The target is the bacterial protein PcaC.

Target sequence: MNKDDIALKTSRTAKLYFNGVRDEDKPYNLWRTFDKDLAKEMSLYITGQFYSREKIPHTTRQLVTVAALTAISKPEELKLHIHAALNVGCSKEDIAEVIFQTSIYAGVPAANTALKVLKTVLEERNEQNEI

Starting binder sequence: QSFEEALAELRRRAEAAVERLRRQGNPDADEIEREFQRALDQIAEAHERGDDAALGHFRFKLNLIVDNDLSSAAILAIIRDLQ

A model of the two together, with the target as the first chain:
Amino acid sequence: MNKDDIALKTSRTAKLYFNGVRDEDKPYNLWRTFDKDLAKEMSLYITGQFYSREKIPHTTRQLVTVAALTAISKPEELKLHIHAALNVGCSKEDIAEVIFQTSIYAGVPAANTALKVLKTVLEERNEQNEI
Amino acid sequence: QSFEEALAELRRRAEAAVERLRRQGNPDADEIEREFQRALDQIAEAHERGDDAALGHFRFKLNLIVDNDLSSAAILAIIRDLQ
Repeated sequence: MNKDDIALKTSRTAKLYFNGVRDEDKPYNLWRTFDKDLAKEMSLYITGQFYSREKIPHTTRQLVTVAALTAISKPEELKLHIHAALNVGCSKEDIAEVIFQTSIYAGVPAANTALKVLKTVLEERNEQNEI
Repeated sequence: QSFEEALAELRRRAEAAVERLRRQGNPDADEIEREFQRALDQIAEAHERGDDAALGHFRFKLNLIVDNDLSSAAILAIIRDLQ
């Protein structure tokens, strides 16, 4: 994959996933405060070479991401990816169902944390875009 | 780093990208310069109105292209996809 293709995929996928997301919720902006070149390279790698892949739909890709982040209980990163799941077309019901099922493997406390993050995201999106 | 300092740095990098394209004889250099200026104006406007998400979106895309050695076709595709 050449530089042009990676950059184009990074740009389009980032717009698809993170449109409307607050800057403070994006790790890119945090990393950029310490090293802007590394922040860019990480975005080209993660977003441009993994999230942009089309072997599975973006909806499926983000539900897998929600499951993984729920299981390892990373609420700040999960918040970002619940936004991304909603942006690519997952329903809040789909996201909740994934969290419910993840509890079998990760335990109820991790699922509780993840449901609180989902609730926070839904509240934030209502404040921004009244649905 | 202040917003004004960050914007000035981004402008400088954009100017350097345009100059690189001109040295290469790229016929799209003037068009890209106009698109960069439009994008920088959008960043300033998003900042003035307090639209943090739009500001972040525009800054991310411009940072992506100004320091990479991309073709003019890729630069134009990315810049125009800011809307």

All structures and binding outcomes here are computer predictions, not measurements.

Problem: Quick check on L10A: is the prediction a gain, a loss or a wash?

Solution: A large gain. The starting binder has no reliable placement on the target, and the new Ala10, in its first helix, makes no lasting contact there. Contacts therefore do not explain the result, though a smaller side chain may change how the binder's helices settle together. This design becomes the reference, the best so far, on which further edits are made.

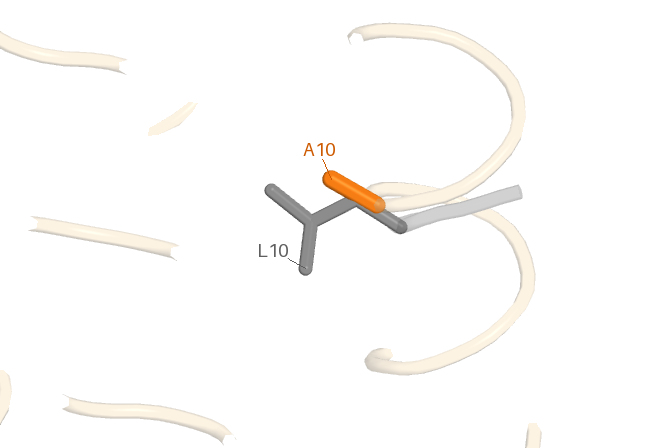
L10A, with the old binder laid onto the new pose, the old side chain gray and the new one orange; target residues, otherwise blue, are too distant to appear. Throughout, dashed lines are the polar contacts of just the one model drawn; only those that persist from model to model count as bonds in the text.

Problem: Could you say whether N63E/L82Y is favourable for predicted binding?

Solution: It is neutral, so the reference stays. In helix 3, binder Asn63 hydrogen-bonds to target Tyr28 and Arg32. Glu63 instead forms a salt bridge with that arginine and rests against target Lys36, keeping a backbone hydrogen bond to target Lys40. In helix 4, binder Tyr82 makes a backbone hydrogen bond to target Lys15, which Leu82 only grazes. Binder Arg13 also comes near the like charge of target Lys36, so gains and costs may cancel.

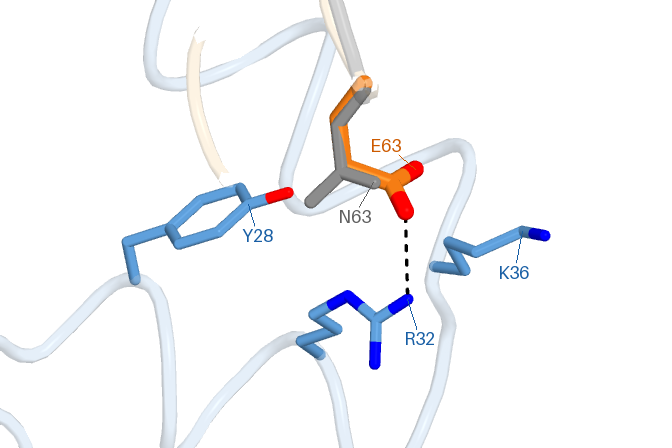
N63E beside target Tyr28, Arg32 and Lys36.

Problem: Is H57A/N63L/L70D good or bad news for modelled binding?

Solution: Very bad news, and no dependable pose remains. Leucine at binder position 63 cannot make asparagine's side-chain hydrogen bonds, while Asp70 puts a charge where the binder's loop residue Leu70 lies against target Lys3 and Ala7. Either could matter. Binder His57, in helix 3, has no stable target contact in the reference.

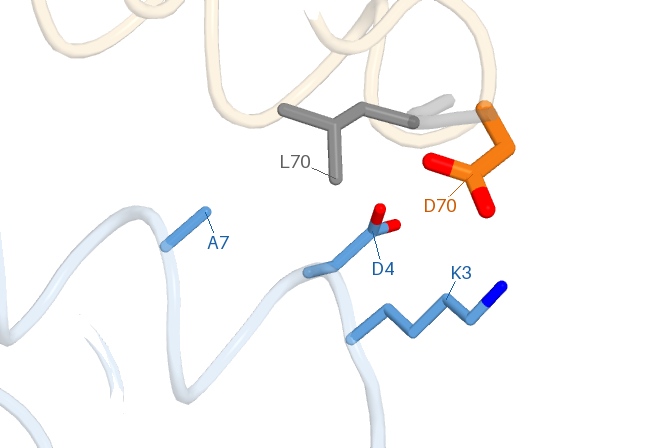
L70D laid onto the reference pose, with target Lys3, Asp4 and Ala7.

Problem: Does F60V/I78R compute as a gain, a loss or a wash?

Solution: A large loss, with the binder's placement now uncertain. Binder Phe60, in helix 3, spans target Thr10, Ala14, Tyr28 and Ser43, and binder Ile78, in helix 4, covers target Ala7, Leu8 and Ser11. Valine probably lacks the ring's reach, and arginine seems ill suited to an uncharged patch, but their effects cannot be separated.

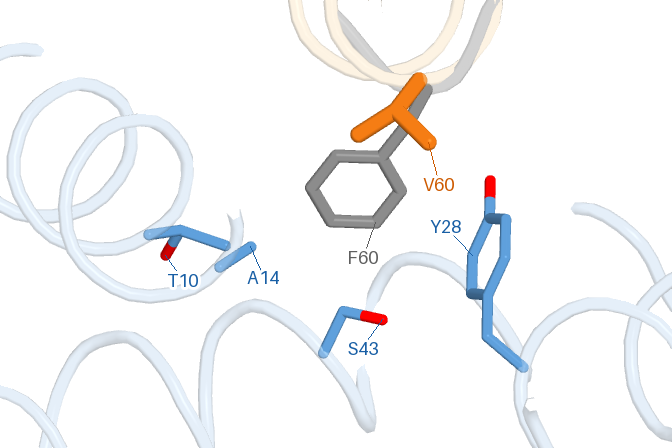
F60V laid onto the reference pose, with target Thr10, Ala14, Tyr28 and Ser43.

Problem: Would you say whether N63Q/L64H/N68D is predicted to be favourable?

Solution: No, strongly unfavourable. Binder Gln63 meets target Tyr28 but loses the hydrogen bonds of Asn63. Next door, binder Leu64 contacts target Thr10, Ser11 and Leu44, whereas His64 lies against target Tyr28, Lys40 and Leu44 and hydrogen-bonds to Ser43. In the binder's loop, Asp68 trades faint contacts for a salt bridge with target Lys40. The new polar bonds apparently fail to repay what is lost.

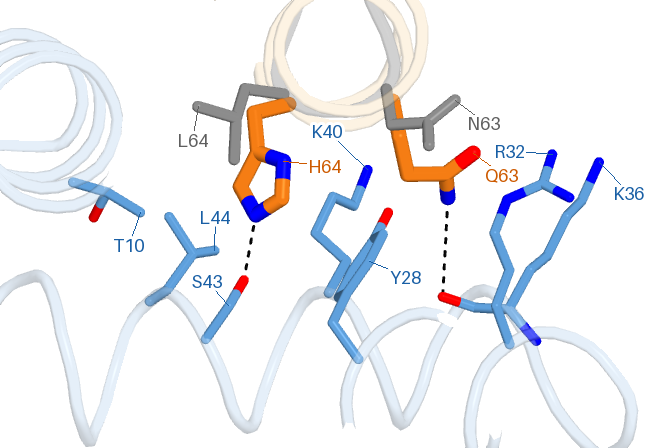
L64H and N63Q among target residues including Thr10, Tyr28, Lys40, Ser43 and Leu44.

Problem: May I ask whether A77L/D81V is good or bad news for predicted binding?

Solution: Very bad news, leaving no clear docking position. In helix 4, binder Ala77 brushes target Leu8 and Arg12, and binder Asp81 forms a salt bridge with that arginine. Valine cannot keep the charge pair, and leucine may crowd the space around position 77.

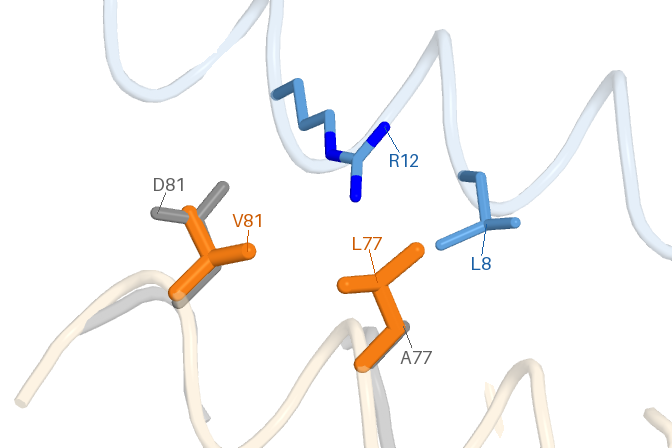
A77L and D81V laid onto the reference pose, with target Leu8 and Arg12.

Problem: Quick check on V66K/L70E/Q83D: predicted gain, loss or wash?

Solution: A large loss, without a trustworthy pose. Binder Val66, in helix 3, makes a backbone hydrogen bond to target Lys40, as the binder's terminal Gln83 does to target Lys15. Such bonds need not depend on the side chain, but a new lysine might repel target Lys40. Binder Glu70 also replaces a hydrophobic contact with a charge. No single cause is isolated.

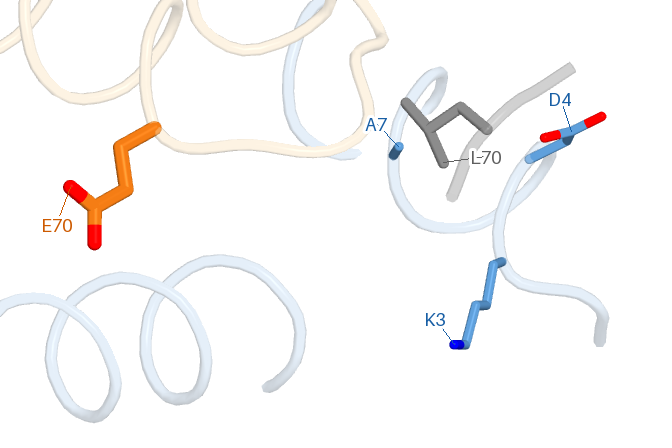
L70E laid onto the reference pose, with target Lys3, Asp4 and Ala7.

Problem: Could you tell me whether F60L/S71Q/I78V is favourable in the model?

Solution: No, strongly unfavourable, and the binder finds no convincing seat. Binder positions 60 and 78 stay hydrophobic but shrink, so shape may matter as well as greasiness. However, binder Ser71, in the loop, holds target Asp4 through backbone and side-chain hydrogen bonds, and the longer glutamine could equally be the cause.

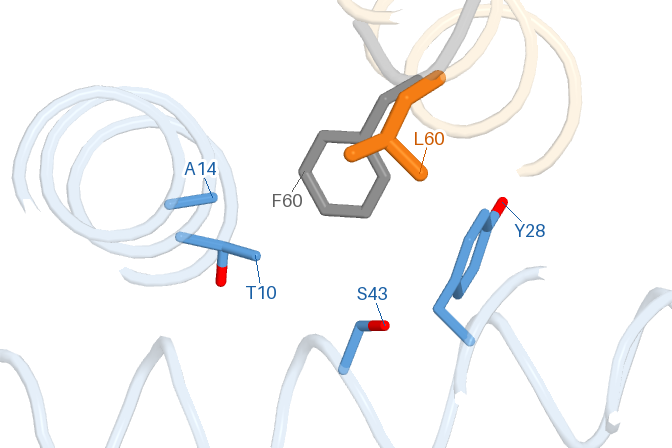
F60L laid onto the reference pose, with target Thr10, Ala14, Tyr28 and Ser43.

Problem: What news does L70N/A77H bring for expected binding?

Solution: Very bad news, with no reliable pose. Binder Asn70 offers target Lys3 and Ala7 less nonpolar surface than leucine, and binder His77 adds a ring near target Leu8 and Arg12. Lost packing, crowding or both could be responsible.

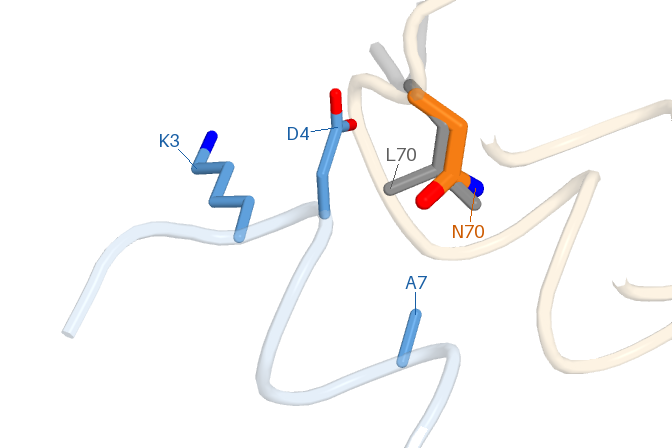
L70N laid onto the reference pose, with target Lys3, Asp4 and Ala7.

Problem: Is E48A/K61A a computed gain, loss or wash?

Solution: A large gain, and both edits enter the reference. Binder position 48, in helix 2, has no lasting target contact before or after, and position 61, in helix 3, just grazes target Ser11 either way. Elsewhere, binder His57 now settles against target Ser11, hydrogen-bonding to its side chain and backbone. Binder Asn63 and Val66 lose their backbone bonds to target Lys40, and binder Leu64 leaves target Leu44. Trimming Lys61 may make room for His57, one turn away, though neither edit is tested alone.

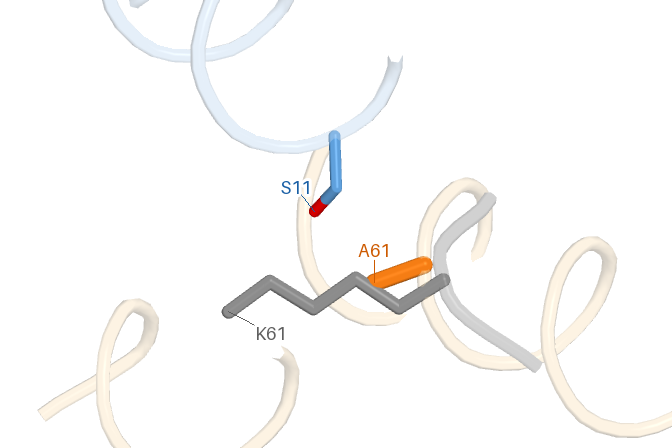
K61A beside target Ser11.

Problem: Could you say whether G56D/S71D/D81A favours predicted binding?

Solution: No, it is strongly unfavourable, and the pose becomes uncertain. Binder Gly56, in helix 3, lies near target Asp23 and Lys26, and binder Ser71 bonds to target Asp4, so each new aspartate may face a like charge. Binder Ala81 also cannot form the salt bridge with target Arg12.

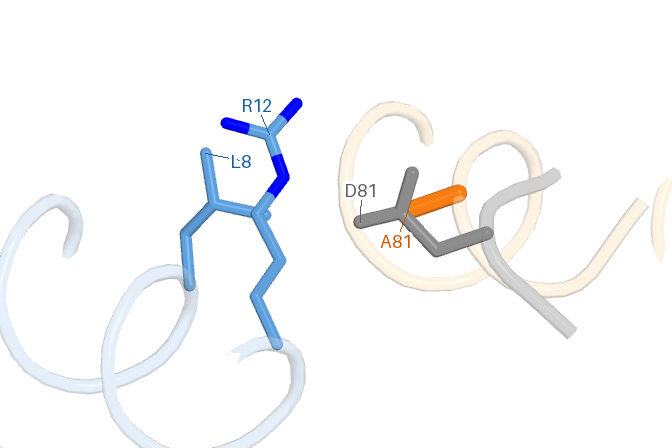
D81A with target Leu8 and Arg12.

Problem: Is G50M/N68D/S71R good or bad news for computed binding?

Solution: Very bad news, with no settled placement. All three sit in binder loops: Gly50 has no regular target partner, Asn68 leans on target Lys3, and Ser71 bonds to target Asp4. The new charges look complementary on paper, but arginine may be too long for serine's close bonding geometry. The blame cannot be assigned to one edit.

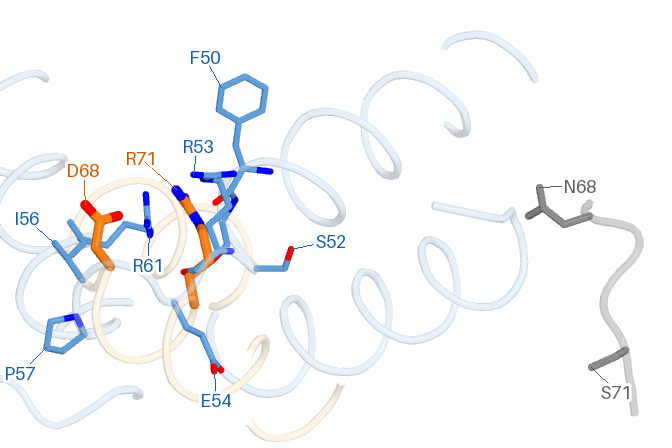
N68D and S71R laid onto the reference pose, with target residues including Phe50, Tyr51, Arg53 and Glu54.

Problem: Quick check on D51N: modelled gain, loss or wash?

Solution: A wash, so the reference stays. Neither side chain at this binder loop position steadily engages the target. Binder Ala53 gains a backbone-to-backbone hydrogen bond with target Gly20, without evident benefit.

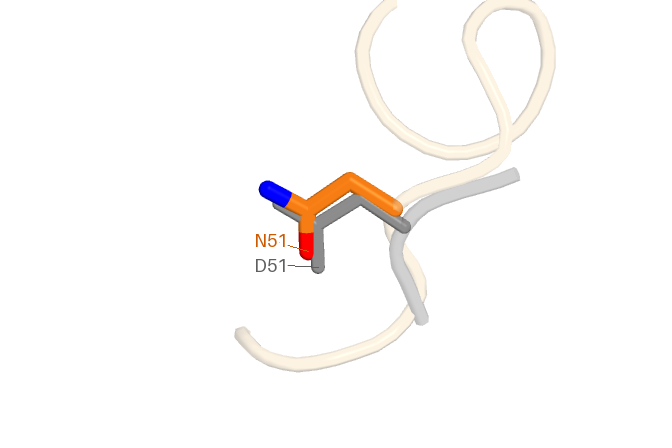
D51N, with no target residue near enough to draw.

Problem: Would you say whether A6R/A14V/D28E is predicted to be favourable?

Solution: Yes, favourable, and all three edits join the reference. In helix 1, binder Arg6 reaches target Asp23 to form a salt bridge where alanine has no steady contact. Binder positions 14, in the same helix, and 28, in a loop, remain without target partners. The bond between binder Ala53 and target Gly20 appears here too. Since it brings no clear gain with D51N, the salt bridge is a likelier contributor, though it is not isolated.

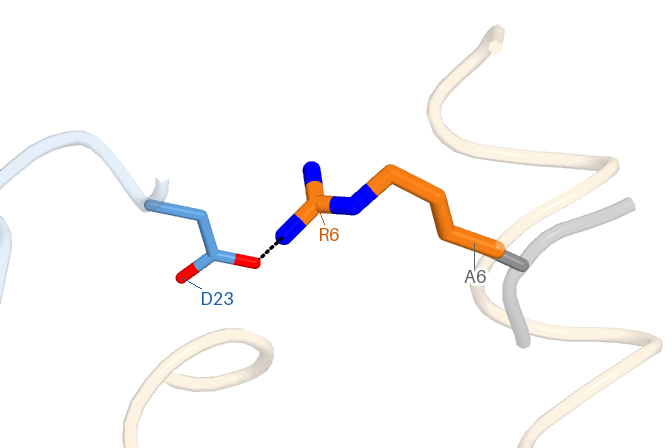
A6R beside target Asp23.

Problem: May I ask whether Q42R/H57M is good or bad news for modelled binding?

Solution: Very bad news. Binder Met57 keeps histidine's contacts with target Ala14 and Lys15 but loses both the packing and the hydrogen bond at target Ser11. The bond from binder Ala53 to target Gly20 also goes. Binder position 42, in helix 2, has no steady target contact either way, which makes losing histidine's polar ring the more plausible cause.

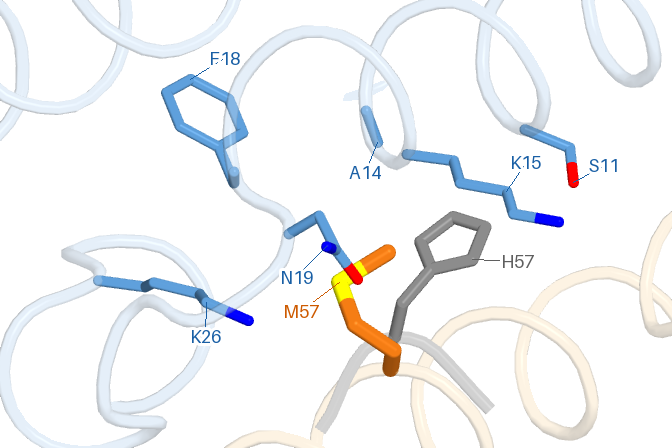
H57M among target residues including Ser11, Ala14 and Lys15.

Problem: Is L70V a predicted gain, loss or wash?

Solution: A loss. Binder Val70 meets target Asp4 instead of Lys3 and Ala7, and binder Asn68 also loses touch with target Lys3. Being hydrophobic seems insufficient here: leucine's length probably lets it reach the alanine's methyl group and the lysine's carbon chain.

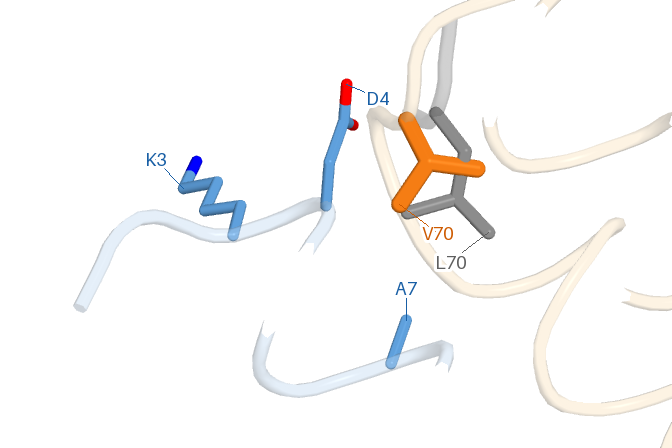
L70V with target Lys3, Asp4 and Ala7.

Problem: Could you tell me whether D81G is favourable for computed binding?

Solution: No, strongly unfavourable. Binder Gly81 keeps the backbone hydrogen bond to target Lys15 but loses the salt bridge and packing with target Arg12. Binder His57 shifts from target Ser11 to Asn19, and binder Ala53 releases target Gly20. Glycine may also loosen the helix, but the missing charge pair is a reason that fits the valine and alanine designs too.

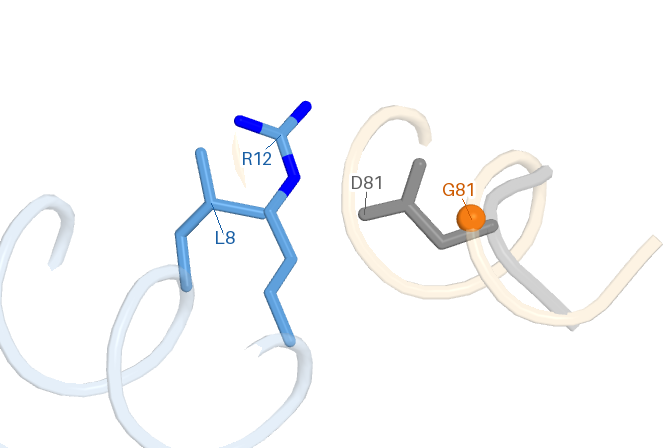
D81G with target Leu8 and Arg12.

Problem: What news does L64R bring for predicted binding?

Solution: Very bad news, leaving no dependable pose. Binder Leu64 sits against target Thr10 and Ser11, small uncharged residues that probably offer neither room for arginine nor compensation for burying its charge.

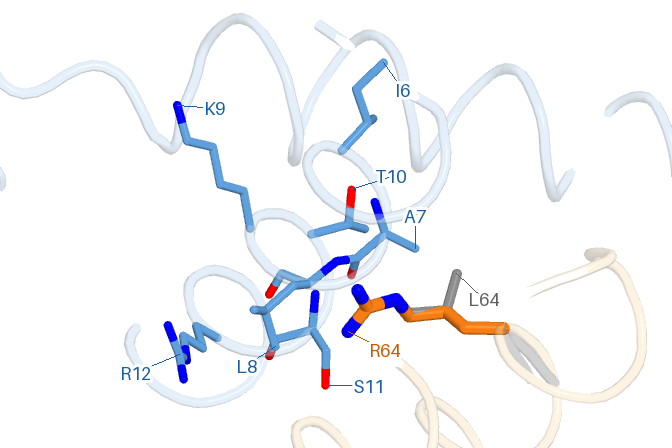
L64R laid onto the reference pose, with target residues Ile6 through Arg12.

The best design overall carries A6R/L10A/A14V/D28E/E48A/K61A. It is predicted to bind far better than the start, with a confidently modelled interface.

Final binder sequence: QSFEERLAEARRRVEAAVERLRRQGNPEADEIEREFQRALDQIAEAHARGDDAALGHFRFALNLIVDNDLSSAAILAIIRDLQ

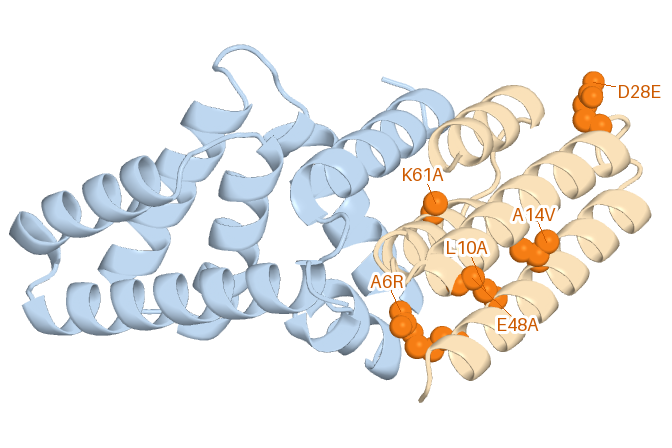
The final complex, with the target pale blue, the binder pale orange and side chains that differ from the start as orange spheres.

The predictions favour a binder that lays large hydrophobic side chains along the target's surface: Phe60 against target Thr10, Ala14, Tyr28 and Ser43, Leu64 against target Thr10 and Ser11, Leu70 against target Lys3 and Ala7, and Ile78 against target Ala7, Leu8 and Ser11. Around these, they favour hydrogen bonds from binder His57, Asn63 and Ser71 to target Ser11, Tyr28 and Asp4 respectively, although glutamate appears tolerated at 63. Salt bridges join binder Asp81 to target Arg12, binder Asp67 to target Arg32, and binder Arg6 and Arg59 to target Asp23.

They also favour alanine at binder position 10, and at 48 and 61 taken together, despite little direct contact. They argue most directly against shortening Leu70, removing the side chain of Asp81 or putting arginine at 64. Less certainly, since those edits come in groups, they disfavour shrinking Phe60 or Ile78, replacing His57 or Ser71, enlarging Ala77, and making position 70 or 78 polar.